The target is an XdhC family protein from Gammaproteobacteria.

Target sequence: MNIFTEAAKLEEQNCPFAMAQIVDSRGSTPRHSAQMLVRADGSIVGTIGGGMVERKVIEESLQALQERKPRLFHGRMARNGADAVGSDCGGAMSVFISGHG

Starting nanobody, numbered sequentially along the chain: EVQLLESGGGEVQPGGSLRLSCAASGFTVSEDFMSWYRQAPGKQREWVSTIVPNGITNYAESVKGRFTISRDNAKNTLYLQMSSLRAEDTAVYYCAKIEYYGGSGSTSFAAYWGQGTLVTVKP

This is the structural model for those sequences.
Amino acid sequence: MNIFTEAAKLEEQNCPFAMAQIVDSRGSTPRHSAQMLVRADGSIVGTIGGGMVERKVIEESLQALQERKPRLFHGRMARNGADAVGSDCGGAMSVFISGHG
Amino acid sequence: EVQLLESGGGEVQPGGSLRLSCAASGFTVSEDFMSWYRQAPGKQREWVSTIVPNGITNYAESVKGRFTISRDNAKNTLYLQMSSLRAEDTAVYYCAKIEYYGGSGSTSFAAYWGQGTLVTVKP
Repeated sequence: MNIFTEAAKLEEQNCPFAMAQIVDSRGSTPRHSAQMLVRADGSIVGTIGGGMVERKVIEESLQALQERKPRLFHGRMARNGADAVGSDCGGAMSVFISGHG
Repeated sequence: EVQLLESGGGEVQPGGSLRLSCAASGFTVSEDFMSWYRQAPGKQREWVSTIVPNGITNYAESVKGRFTISRDNAKNTLYLQMSSLRAEDTAVYYCAKIEYYGGSGSTSFAAYWGQGTLVTVKP
């Protein structure tokens, strides 16, 4: 599914959504550049790499929609999360989240 | 094994109130994104409200200020408190659990639905 096609559809329907974008990454991360659209119900199109960091970014995105202000999320790759990335060297990313609608 | 059972629907006068319940089993309500949807006859199913693990709530504009989503973690139950009901709120209301798996090219989706509970607001 194309993120821009979905964003255009949601705009036409006056349905709010958030866009999450990796803007900085260090160390071992699943993604160094990625985008994710987060719908108002918390469903997504795209990904920023999965795992617990992604779940937290979705939560932050819904908060950005509620507060109507952008957020900058800083996350470190979990060594003890459900995605169990045991070889992680402490990778980190920053994700910019903007609300639309 | 995941089961969602809605209840609390019924007939109500305009301006009235109802509380819908969704008893959940097979998972922990507080650890998931939980939503209410509704479907009026001849219409597409529409999103009503979501509560996320950290407690943030969101509402469709058509219900904001009139409906409140909440949960009781001890009873593993999701609620929708509806007030100031209007004829337009007549619909079958569904409780939903959303699956989130990230990865290259992945898309999340609502994976589990209850059978619904009917709310009728008399004309």

All structures and binding outcomes here were predicted by computer, and none was measured in an experiment.

The first design made the swap V52->T in the binder's CDR2, where valine rested against E59 on a target helix. The modelled interface improved, making this the current lead. T52 kept the packing and added a hydrogen bond to E59, while the binder's N54 and I56 gained contacts with the same glutamate. Threonine has nearly the shape of valine, so it probably offered the carboxylate a hydroxyl without disturbing the fit.

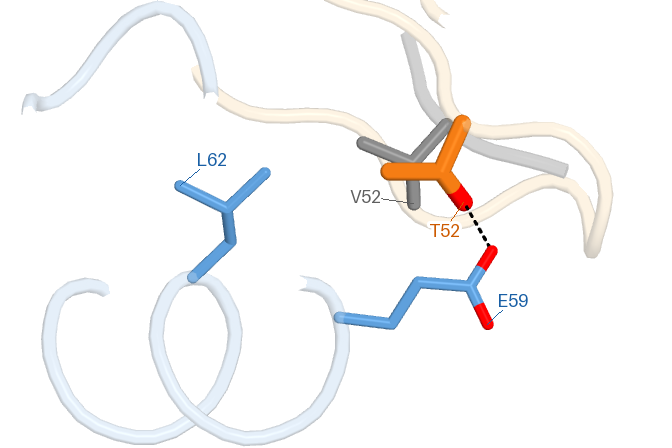
V52->T beside target E59 and L62, with the old side chain in gray, the new one in orange and target residues in blue. Only one of the repeated predictions is pictured each time, with dashes for its possible hydrogen bonds; the text follows the consensus of the predictions, so the two can differ.

The swap T52->H put a ring in place of the threonine that bonded to target E59. This was expected to be a far weaker binder, and it could not be placed reliably on the target. Histidine can form hydrogen bonds too, but it may have been too bulky so close to the helix.

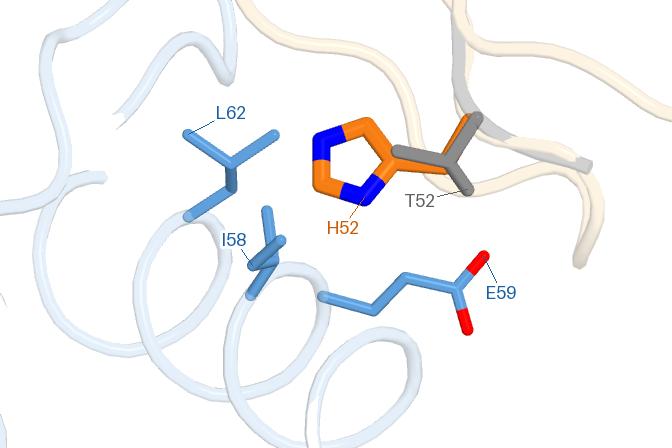
T52->H overlaid on the lead's pose, with target I58, E59 and L62.

Three CDR3 swaps came together in I98->V, G105->S and F109->L. Both I98 and F109 lay against target S43, while G105 grazed target R31 and T47. The modelled interface deteriorated. Neither V98 nor L109 held a steady contact, S105 only brushed the target, and the binder shifted, losing packing against target L62 and D41. Trimming two hydrophobic side chains may have removed support, though the serine could also have contributed.

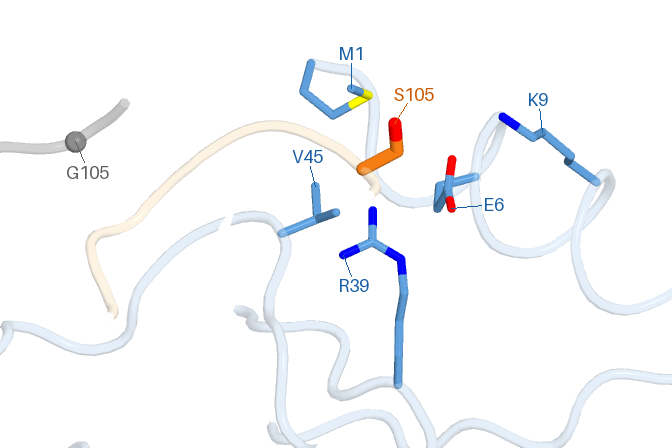
G105->S near target R39 and V45, with the earlier binder overlaid on the new pose.

In CDR3, G102->A added a methyl group to a residue that only skimmed target G50. By the score it was about level, and the current lead stayed. A102 found no lasting partner. Elsewhere, binder I56 gained packing on target L62 and binder Y37 lost it on target D41, changes that may have offset each other.

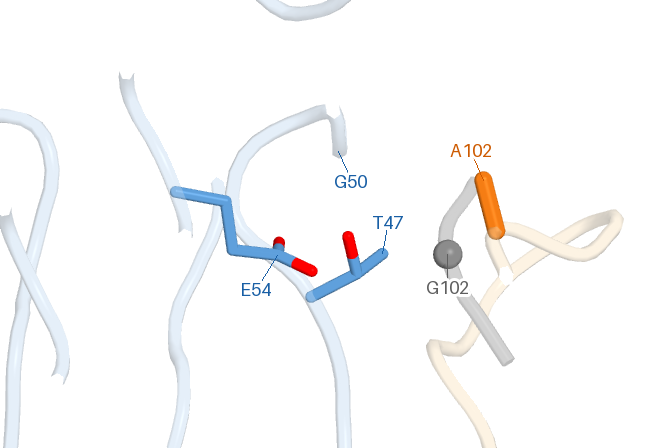
G102->A with target T47, G50 and E54.

The next design touched every CDR, with F33->L, N58->S and Y100->P. F33 had covered R55, I58, E59 and L62 on the target helix, and N58 had hydrogen-bonded to the backbone of target A40. Y100 had bonded to the target backbone at G42 and leaned on I44 and I58. The combination was predicted to weaken binding sharply, and no dependable pose emerged. Losing two aromatic rings was a plausible cause, but no single swap could be blamed.

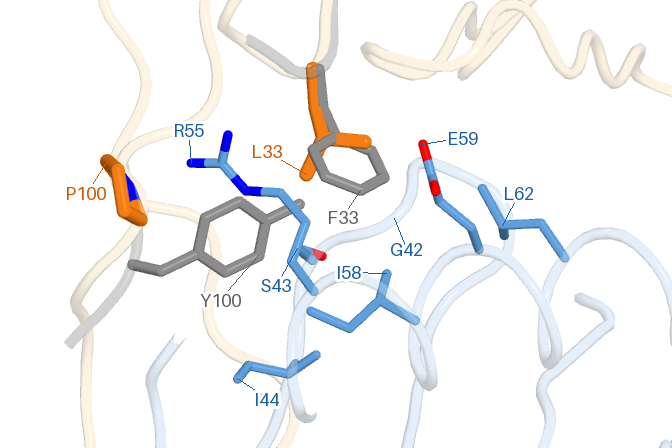
Y100->P and F33->L overlaid on the lead's pose, near target G42, I44, I58 and L62.

Another trio was F33->P, T57->S and S106->Q. F33 sat against the target helix, the backbone of T57 in CDR2 bonded to target Q66, and S106 in CDR3 had no regular partner. This design was far inferior by the score, with no clear placement on the target. Proline was a natural suspect, since it both removes the aromatic surface and constrains the backbone.

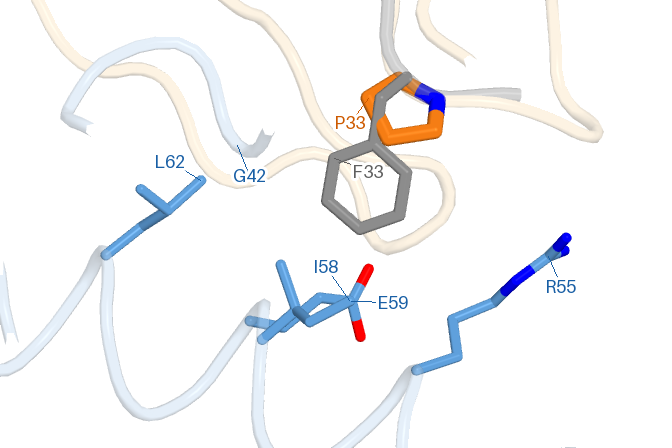
F33->P overlaid on the lead's pose, facing target R55, I58, E59 and L62.

F33->T changed that helix-facing CDR1 residue by itself. It was expected to hurt badly, and the binder's position again became uncertain. Replacing F33 was therefore enough to undo the predicted complex, probably because a small polar side chain cannot cover target I58 and L62 as a phenyl ring does.

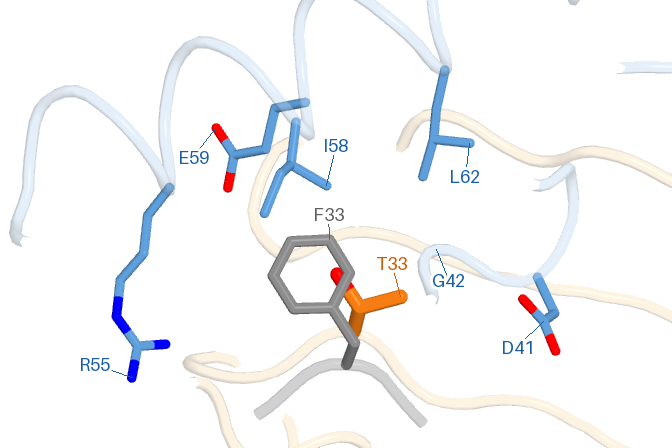
F33->T with target R55, I58, E59 and L62.

In CDR2, N58->H replaced the asparagine that hydrogen-bonded to the backbone of target A40. Predicted binding weakened greatly. With no trustworthy pose, the cause could only be guessed: the larger ring may not have reproduced the amide's bonding geometry in the space available.

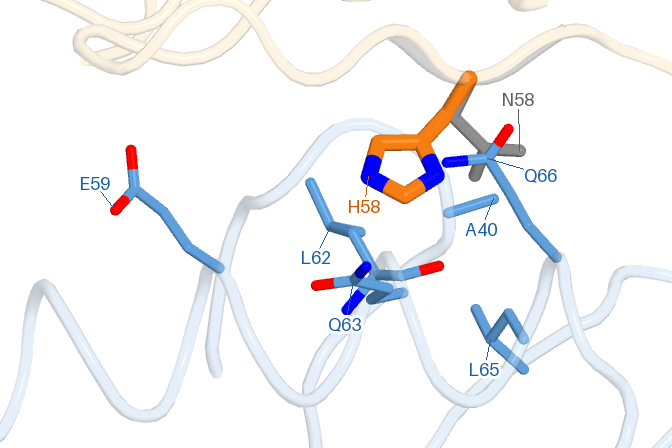
N58->H overlaid on the lead's pose, among target A40, L62, L65 and Q66.

The swaps P53->K in CDR2 and G105->Y and F109->E in CDR3 were made together. P53 had lightly touched target R55 and E59, G105 had brushed R31 and T47, and F109 had rested on S43. The result was expected to be a weaker binder. K53 and Y105 made only glancing contacts, E109 made no steady one, and binder F33 slipped off target L62. The design seemingly gave up packing for charges that formed no salt bridges.

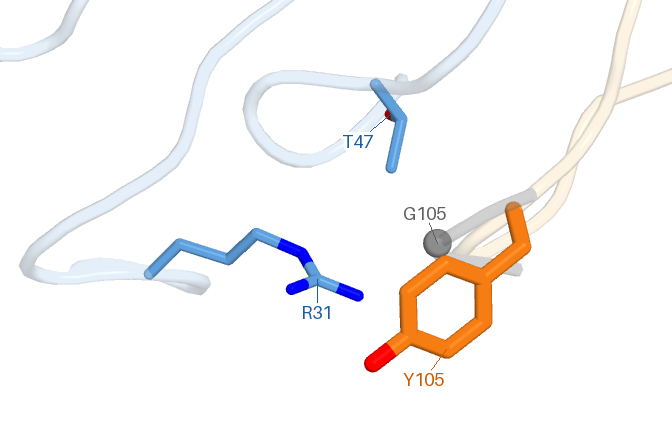
G105->Y near target R31 and T47.

I98->T put a smaller, polar residue where the CDR3 isoleucine met target S43. The design was inferior by the score. T98 still touched S43, but binder T50 and Y100 lost their hydrogen bonds to the target backbone at D41 and G42, and Y100 engaged target E54 instead. Isoleucine may have helped hold these neighbors in register, which would also fit the earlier design containing V98.

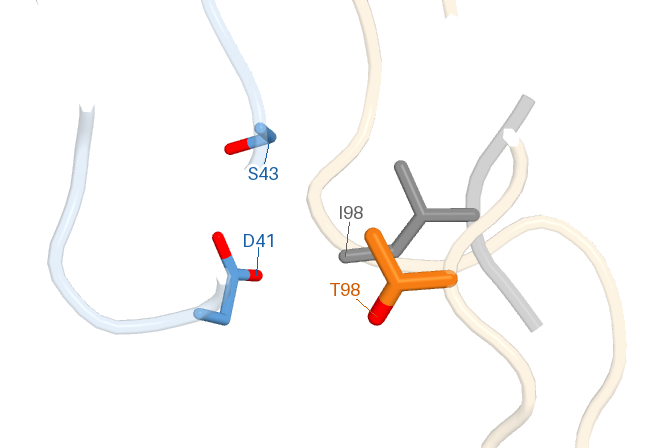
I98->T beside target D41 and S43.

Back in CDR2, T52->W exchanged the threonine bonded to target E59 for tryptophan. The modelled interface deteriorated severely, leaving no convincing pose. As with histidine, the likely explanation was a ring too large for the space beside the helix.

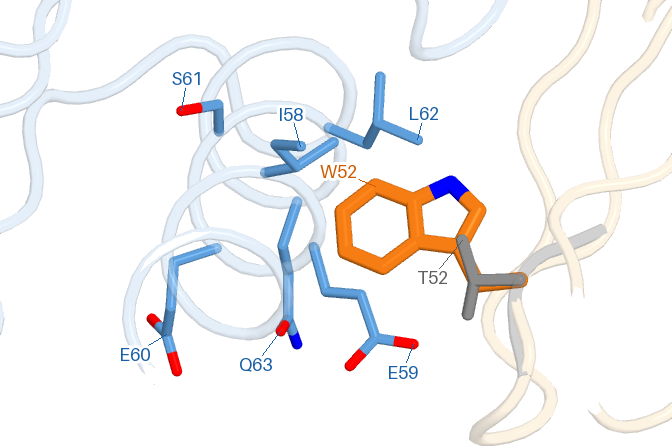
T52->W overlaid on the lead's pose, along target residues I58 to Q63.

T57->Q altered a CDR2 residue whose backbone hydrogen-bonded to target Q66. It was expected neither to help nor to hurt, and was not kept. Q57 made the same bond, although binder F33 lost its packing on target L62. A contact made through the main chain can often survive a change of side chain, as it apparently did here.

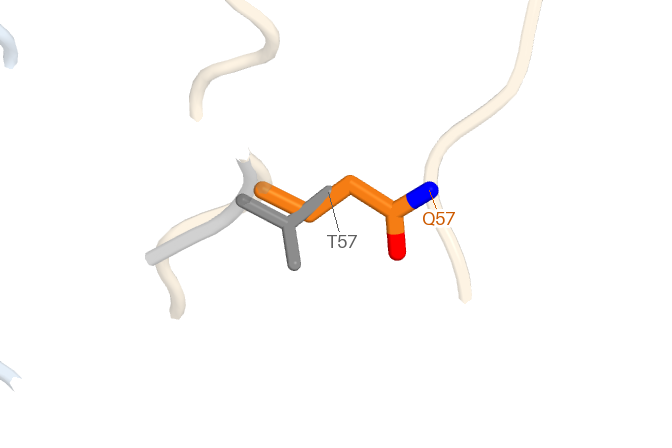
T57->Q, with no target residue near enough to be drawn.

The swap A111->K placed a long, positively charged side chain at a CDR3 position with no stable target contact. It was predicted to strengthen binding greatly and joined T52 in the current lead. K111 formed a salt bridge with target D41. Binder N58 also gained a bond to the backbone of target L62, and binder I98 reached target G42, while binder I56 left target E59. The gain most likely came from giving a countercharge to an aspartate already surrounded by binder residues.

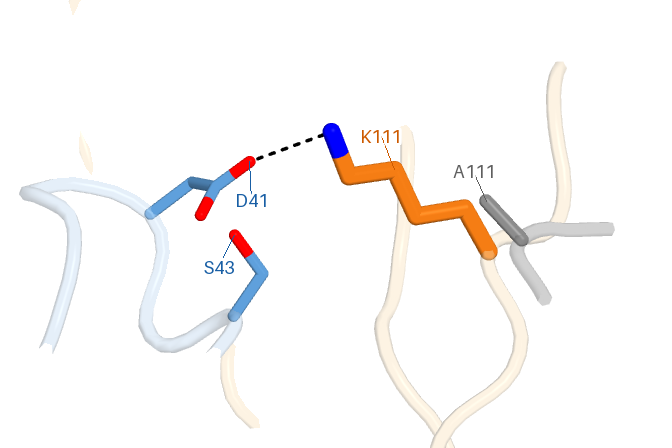
A111->K with target D41 and S43.

In CDR1, S35->G removed a small side chain that made only faint contact with target D41. This was expected to be a much weaker binder, and it had no reliable pose. So light a contact did not explain the loss. Glycine may have loosened the local structure of the binder itself.

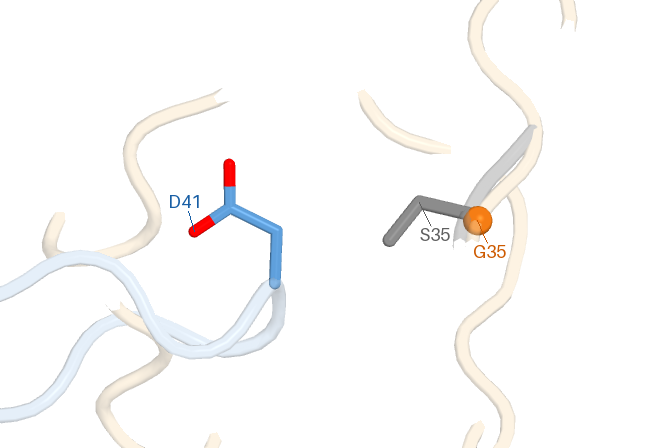
S35->G overlaid on the lead's pose, near target D41.

Next came N54->K in CDR2 with G102->F and G105->Y in CDR3. N54 had packed against target E59 and bonded to it through both side chain and backbone. In the current lead, G102 had no steady partner, and the backbone of G105 bonded to target R31. The modelled interface improved, and all three swaps were carried forward. K54 lost the side-chain bond but kept the other E59 contacts. F102 settled against target G51, E54 and R55, while Y105 lay on target P30 and retained the R31 bond. The added aromatic packing was a plausible source of the gain, though no swap was tested alone and Y105 had also appeared in an inferior design.

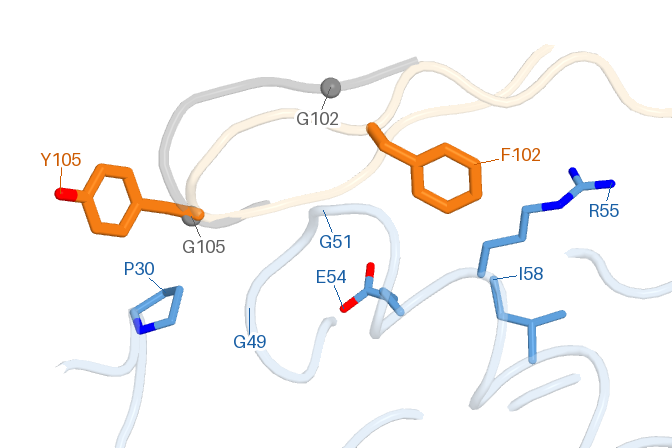
G105->Y and G102->F with target P30, G51, E54 and R55.

The following design combined N58->S, F102->P and S104->T. By now N58 bonded to the target backbone at L62 and Q66 and packed against L65 and Q66. F102 covered target G51, E54 and R55, and its CDR3 neighbor S104 skimmed target P30 and G49. Together the swaps were expected to hurt substantially. S58 bonded to the backbone of target A40 instead, and P102 and T104 made only slight contact. Binder W47 and T50 lost contacts as well. A new salt bridge from binder K54 to target E60 evidently could not make up for the lost packing and bonds.

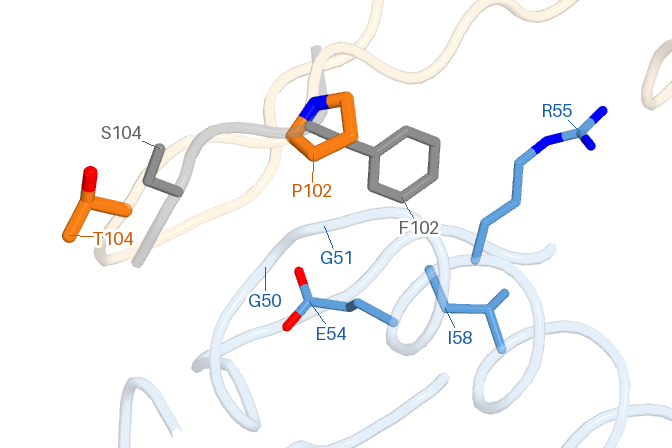
F102->P and S104->T near target G50, G51, E54 and R55.

Three swaps then fell within CDR2: T50->M, K54->N and T57->S. T50 had bonded to the backbone of target A40 and rested on D41, K54 had contacted target E59, and T57 had held target Q66 through both backbone and side chain. The modelled interface deteriorated markedly. M50 packed against target D41 and L62 without the hydrogen bond, N54 regained its side-chain bond to E59, and S57 scarcely reached Q66. The binder shifted, and its framework residue Y37 lost hold of D41. The longer methionine may have crowded this region, though its effect was not isolated.

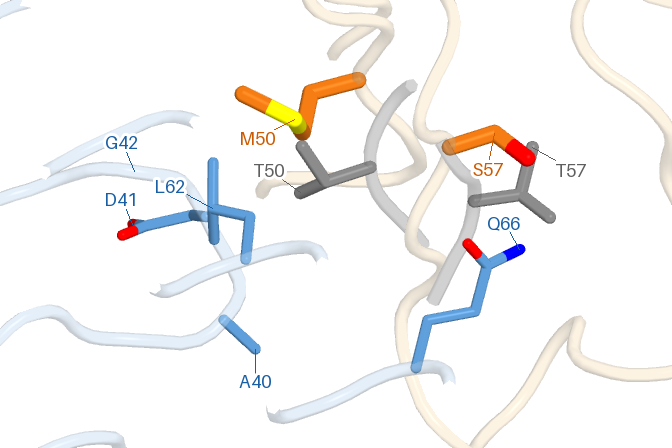
T50->M and T57->S with target A40, D41, L62 and Q66.

T52->N offered a different polar group where threonine bonded to target E59 and now packed against both E59 and L62. By the score it was far inferior, and its placement was uncertain. Asparagine can donate hydrogen bonds and valine's side chain cannot, yet valine had been tolerated in the starting design. A compact shape that branches close to the backbone therefore seemed to be the first requirement here.

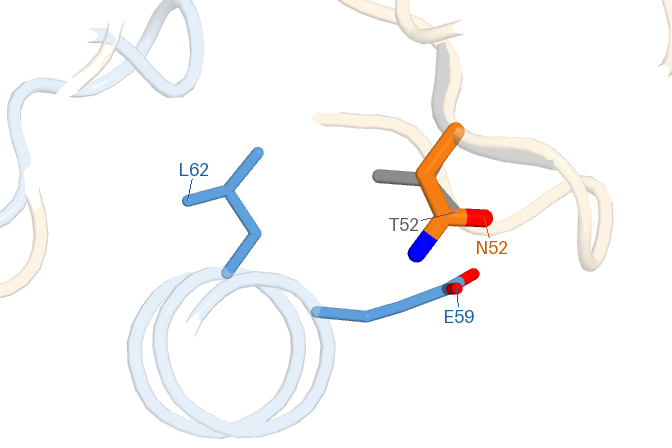
T52->N overlaid on the lead's pose, beside target E59 and L62.

The best design overall carried V52->T, N54->K, G102->F, G105->Y and A111->K. It was expected to be a much stronger binder than the starting nanobody, and its interface was predicted with confidence.

Its sequence: EVQLLESGGGEVQPGGSLRLSCAASGFTVSEDFMSWYRQAPGKQREWVSTITPKGITNYAESVKGRFTISRDNAKNTLYLQMSSLRAEDTAVYYCAKIEYYFGSYSTSFAKYWGQGTLVTVKP

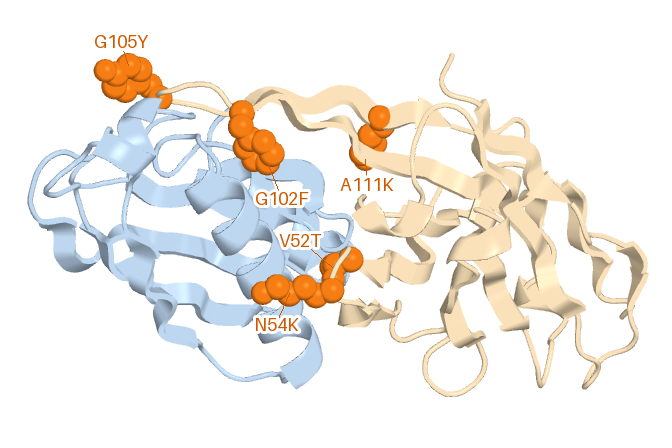
The whole final complex, with the target in pale blue, the binder in pale orange and the side chains that differ from the start as orange spheres.

The predictions favored a binder that held two parts of this target at once: the stretch from A40 to I44 and the helix from E54 to Q66. At the first, target D41 was best met by a positive charge at binder position 111, alongside the aromatic Y37 and W47 and the small, polar T50. Hydrophobic I98 and F109 covered the adjoining strand, and Y100 bonded to its backbone. Along the helix, the preferred binder residues were an aromatic F33, a compact, hydrogen-bonding T52 and an amide at N58. Rings at binder positions 102 and 105 extended the packing toward target G51 and P30, although they were favored only as part of a combination with K54.

The predictions argued most clearly against a ring or an amide at binder position 52, threonine at 33, histidine at 58 and glycine at 35, and less strongly against threonine at 98. Combinations that put proline in place of an interface aromatic, removed F109 or included M50 also fared poorly. Overall, they favored keeping the close hydrophobic packing and adding polar or charged groups where these fitted the space and could reach a partner such as target D41 or E59.